Designing a minibinder against bacterial aspartate 1-decarboxylase

The surface that this binder covered on bacterial aspartate 1-decarboxylase was a patch of strands and loops with a little helix. It offered greasy side chains to lean against, exposed backbone to hydrogen bond with, and a scattering of charges. All the structures here, and every rise or fall in binding, were computed predictions that no experiment checked.

The target sequence: MLRTMCKSKIRGAVITATMLHYEGSIGIDRKIMAAADMLPWERVQVVNLSNGARLETYVIEEKAGSGIISLKGPAARLGQVGDEVIIISYVAVCEEEAHKLQPKVVRLKAKNKLE

The starting binder, 64 residues long: DYPFDKNGYSDRFIDENWETYLEQNRGRVKPSFTREDFARIMREALKTGDYKRARDLLRAAVIQ

In the starting model, the binder's first helix lay along target residues A17 to Y22 and reached the backbone of target A76 and G79. Its third helix covered target V14, T16 and the stretch from Q80 to E84, while its second helix met target V81 and K111. The binder's opening loop rested on target K63, S66 and I68. Each candidate was compared with the parent, meaning the best design up to that point.

The first candidate combined P3V in the opening loop with N17H in the first helix, and predicted binding was weaker. Valine sat against target I68 as proline had. Histidine kept asparagine's hydrogen bond to the target T18 backbone and added packing on target T18 and V81, but binder T20 lost its own bond to that backbone and binder Y51 left target V14. Those losses may have outweighed the gains.

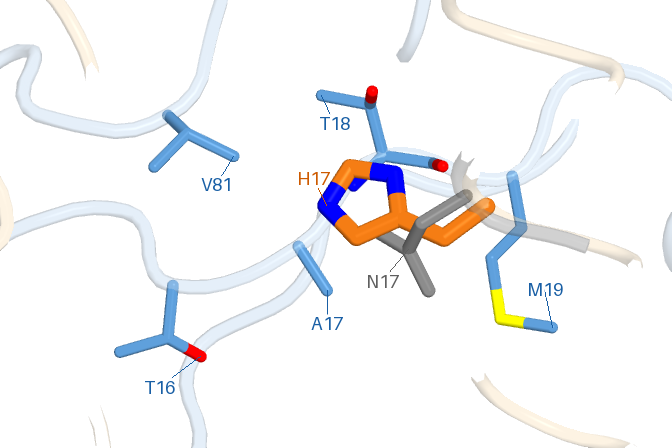
N17H beside target A17, T18 and V81, with the old side chain in gray, the new one in orange and target residues in blue. Here and below, any dashes link polar atoms that lie close in one sampled model; the description keeps to bonds found in a majority of the models.

R59K, in the third helix, left predicted binding about the same. Lysine kept the positive charge and lay against target Q80 as arginine had, although binder Y51 slipped off target V81. The change was not kept.

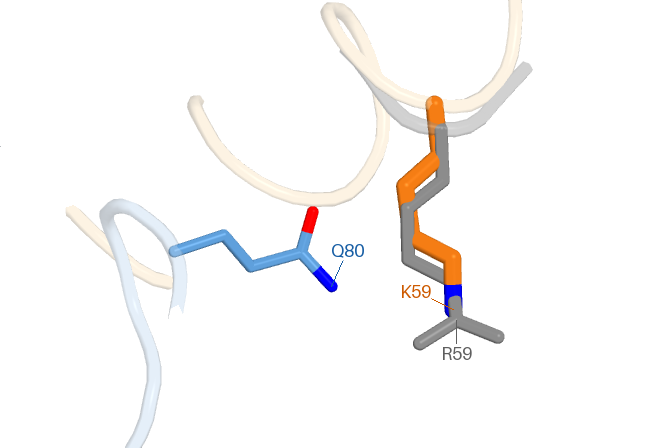
R59K next to target Q80.

With E16Y in the first helix and R55T in the third, the binder was predicted to bind far more weakly. Tyrosine packed against target M19 and Y22 but lacked glutamate's hydrogen bond to the latter. Arginine had stretched across target Q80, V81 and G82 and formed a salt bridge with target D83, whereas the short threonine made just a hydrogen bond to the target V81 backbone. The salt bridge from binder K52 to target E84 also disappeared.

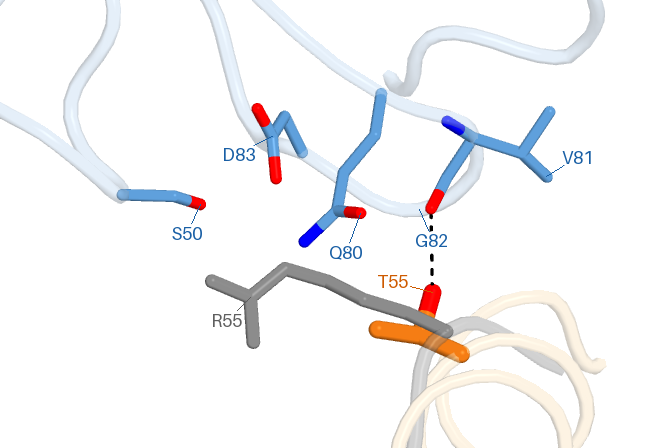
R55T with target Q80, V81, G82 and D83.

L46Y, in the second helix, made no real difference to predicted binding and was set aside. Leucine had only grazed target K111, and the larger tyrosine merely brushed target S66 and K111.

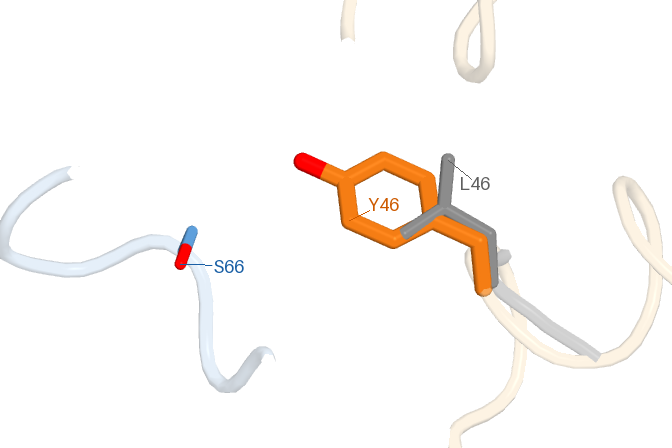
L46Y near target S66.

Pairing E19S in the first helix with G49T in the loop after the second made predicted binding far weaker, and the binder could no longer be placed reliably on the target. The original residues had only skimmed target H21 and K111, respectively, so their contacts did not explain this. Glycine allows backbone angles that threonine resists, which made a strained loop one possible cause.

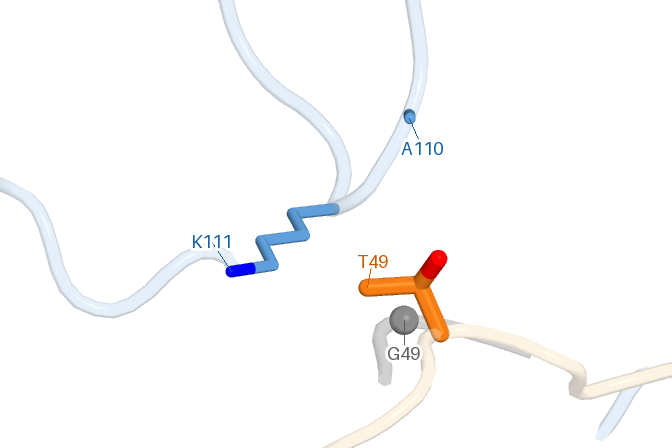
G49T beside target A110 and K111.

R55L on its own was predicted to weaken binding greatly. Leucine still touched target Q80 and G82, but it gave up target V81 and could not pair with the negative charge of target D83. Binder K52 again parted from target E84. Together with the threonine candidate, this suggested that the site favored arginine's reach, its charge or both.

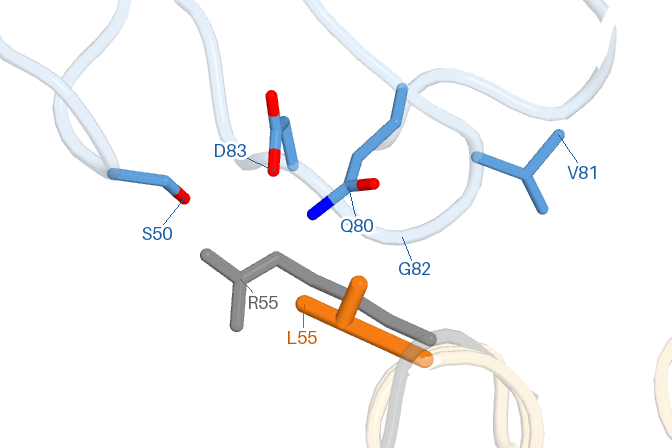
R55L among target Q80, V81, G82 and D83.

E16Q and E19A, both in the first helix, gave predicted binding level with the parent's. Glutamine lost the hydrogen bond to target Y22 and kept only glancing contacts, while alanine dropped the faint touch on target H21. Neither glutamate seemed essential, but the parent stayed.

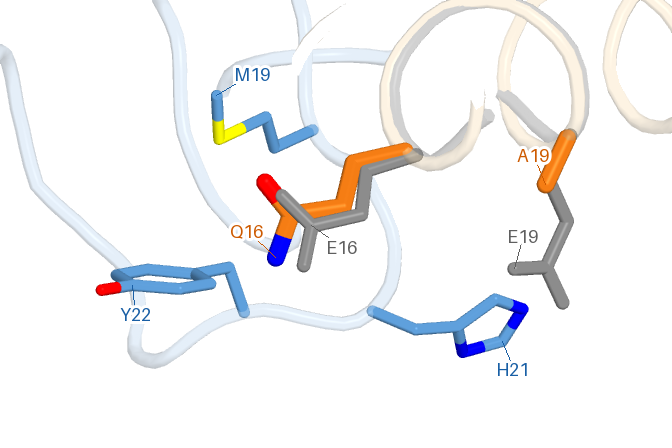
E16Q and E19A with target M19, H21 and Y22.

The candidate carrying M42I in the second helix was predicted to bind more weakly. Methionine had rested against target V81, which isoleucine hardly reached. Both are hydrophobic, so the longer, unbranched shape of methionine was probably what mattered.

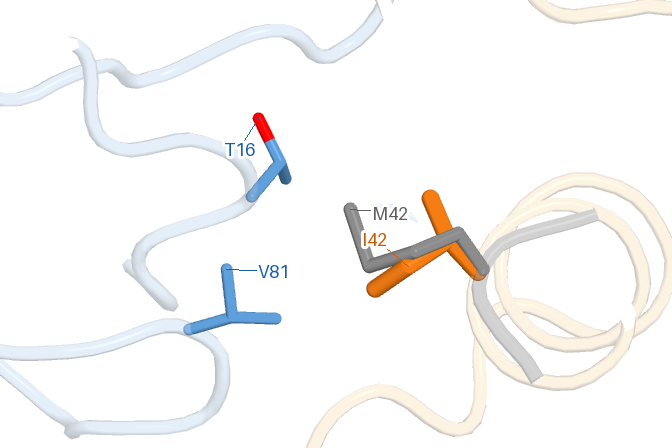
M42I near target T16 and V81.

Predicted binding held steady with Y51F in the third helix. Phenylalanine stayed on target V14 and T16 while losing tyrosine's contact with target V81. The hydroxyl group appeared dispensable, though removing it earned nothing, and the starting design remained the parent.

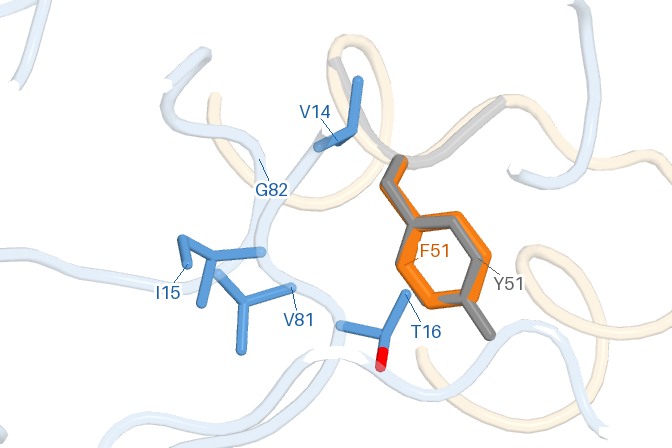
Y51F against target V14, T16 and V81.

E16D and Y51W came next, and predicted binding was stronger. Aspartate preserved glutamate's hydrogen bond and packing with target Y22, and tryptophan covered target V14, T16 and V81 as tyrosine had. Binder L58 now joined in on target V81. Meanwhile binder F4 left target I68, binder R55 left target Q80, and binder K52 lost its salt bridge. The broader ring may have suited this largely nonpolar patch, but neither change was tested alone. Both went into the new parent.

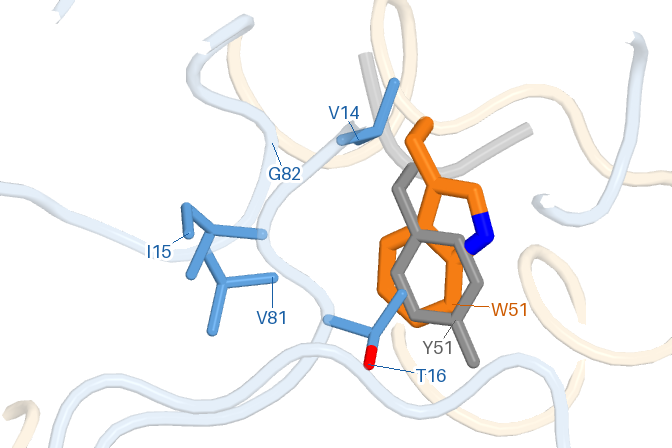
Y51W against target V14, T16 and V81.

Adding N25Q at the end of the first helix along with L46Y gave a candidate predicted to bind more tightly, and it became the parent. Glutamine hydrogen bonded to target Q80, as asparagine had in the previous parent, and tyrosine again only brushed target S66 and K111. The contacts offered no clear reason for the gain. The earlier neutral result for L46Y pointed toward N25Q, although that result came from a different parent.

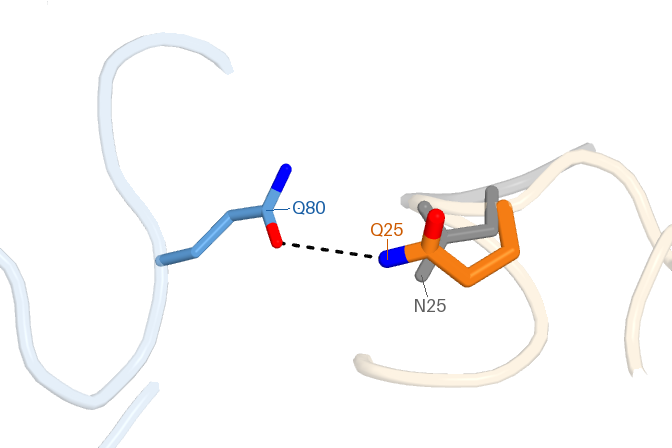
N25Q next to target Q80.

R59K was tried again on this parent, with essentially unchanged predicted binding. Arginine by now made only a passing contact with target D83, and lysine made an equally faint one with target Q80. The position looked peripheral, and arginine stayed.

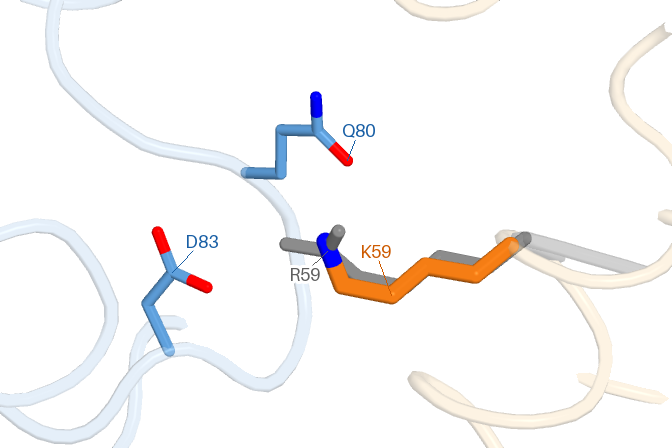
R59K near target Q80 and D83.

F13W with E19L, both in the first helix, produced far weaker predicted binding. Phenylalanine had nestled among target A17, M19 and I68, and tryptophan held on to A17 alone. Leucine found no lasting partner. Binder Y2 gained contact with target Y22, but binder T20, Q25 and L58 lost their contacts with target M19, Q80 and V81, respectively. An oversized ring may have shifted the whole binder, though E19L could have contributed.

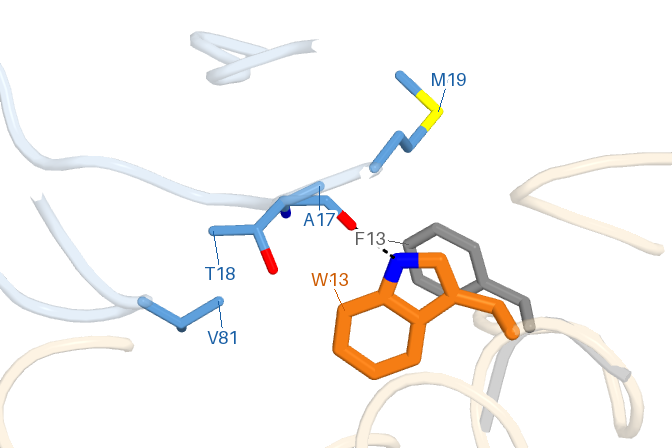
F13W with target A17, T18, M19 and V81, the old binder laid onto the new pose.

Predicted binding was also far weaker when F13M was combined with G49L. Methionine made none of phenylalanine's steady contacts. Leucine pressed on target K111, which glycine had scarcely met, but the backbone of binder K47 lost its hydrogen bond to that residue. Binder P3 came off target I68 and binder T20 off target M19, and new contacts with target T16, T18 and H21 did not compensate. Losing either the ring or the flexible glycine could have been responsible.

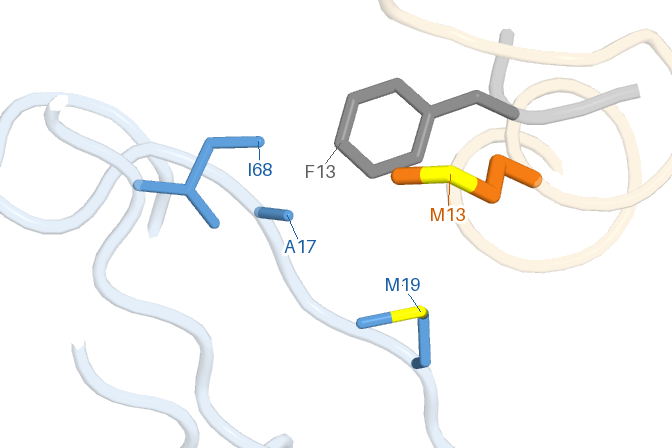
F13M beside target A17, M19 and I68.

F4L, in the opening loop, strengthened predicted binding and was carried forward. In the parent, phenylalanine lay across target K63, S66 and I68, while the smaller leucine touched only I68. Binder Y9, however, now packed against target I68 too and hydrogen bonded to both the side chain and backbone of target T16. Trimming one residue seemed to let another part of the loop settle onto the target.

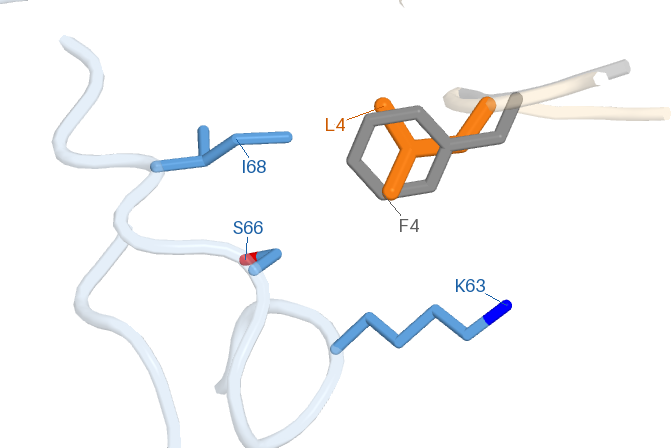
F4L with target K63, S66 and I68.

A candidate with D16V and N17L in the first helix was predicted to bind about as tightly as the parent and was not adopted. Valine retained the packing on target M19 and Y22, and leucine that on target A17. The hydrogen bonds to target Y22 and the target T18 backbone went, as did binder F13's contact with target I68. Such bonds compete with water, so perhaps nonpolar packing was a fair exchange.

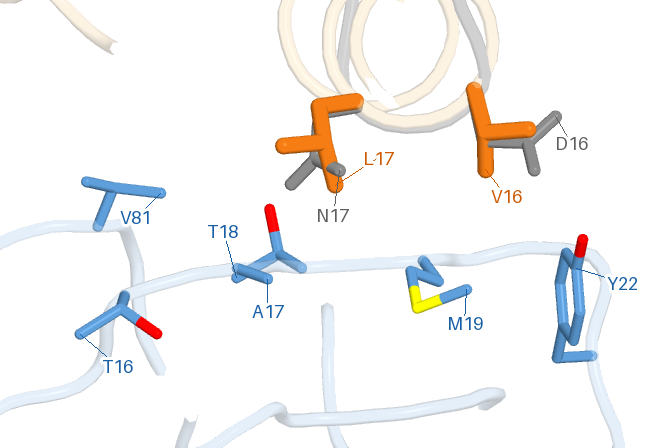
N17L and D16V along target A17, T18, M19 and Y22.

Q24N in the first helix, together with Y46R in the second, led to much weaker predicted binding. Glutamine had bridged the backbones of target A76 and G79, and the shorter asparagine kept A76 but traded G79 for target R77. Tyrosine had by now settled against target S66 and bonded to its backbone, whereas arginine only skimmed it. The opening loop also shifted, with binder L4 moving from target I68 to K63 and S66, and binder Y9 losing its bonds to target T16. The effects of the two changes could not be separated.

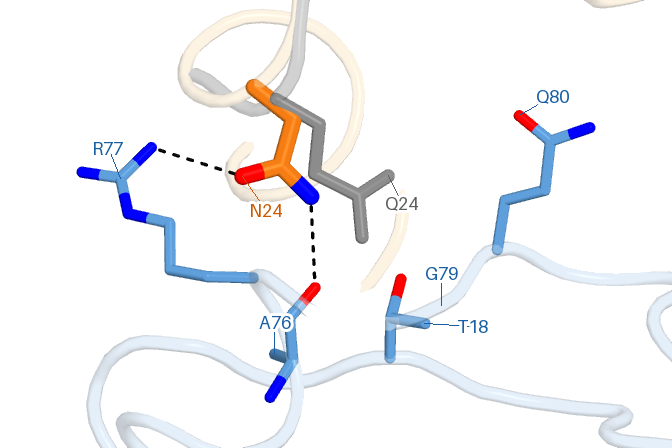
Q24N among target A76, R77 and G79.

The best design overall was the F4L candidate, which also carried E16D, N25Q, L46Y and Y51W. It was predicted to bind far more tightly than the starting binder, and its interface was modelled with confidence.

Its sequence: DYPLDKNGYSDRFIDDNWETYLEQQRGRVKPSFTREDFARIMREAYKTGDWKRARDLLRAAVIQ

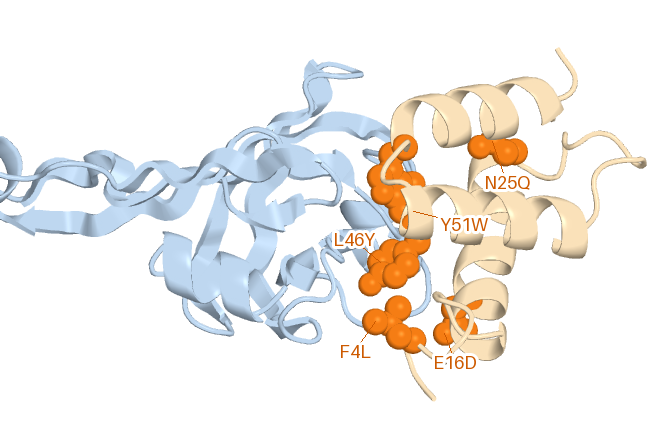
The final complex, with the target in pale blue, the binder in pale orange and side chains that differ from the start as orange spheres.

The predictions favored a binder that covered this target's nonpolar patches with side chains of fitting size. That meant phenylalanine at binder position 13 against target A17, M19 and I68, an aromatic ring at 51 over target V14 and T16, with tryptophan in the best design, and methionine at 42 reaching target V81. They preferred leucine to phenylalanine at binder position 4, accompanied by binder Y9 bonding to target T16. Arginine was favored at 55, although its salt bridge was absent from the final model, so charge may not have been the whole reason. Binder T20, Q24 and Y46 supplied hydrogen bonds to exposed target backbone, while binder positions 16 and 59 were more forgiving.

The predictions argued against shorter side chains at binder positions 42 and 55. Less certainly, because these changes came in pairs, they also argued against replacing binder F13, shortening binder Q24 or putting a side chain on the binder's loop glycine, G49.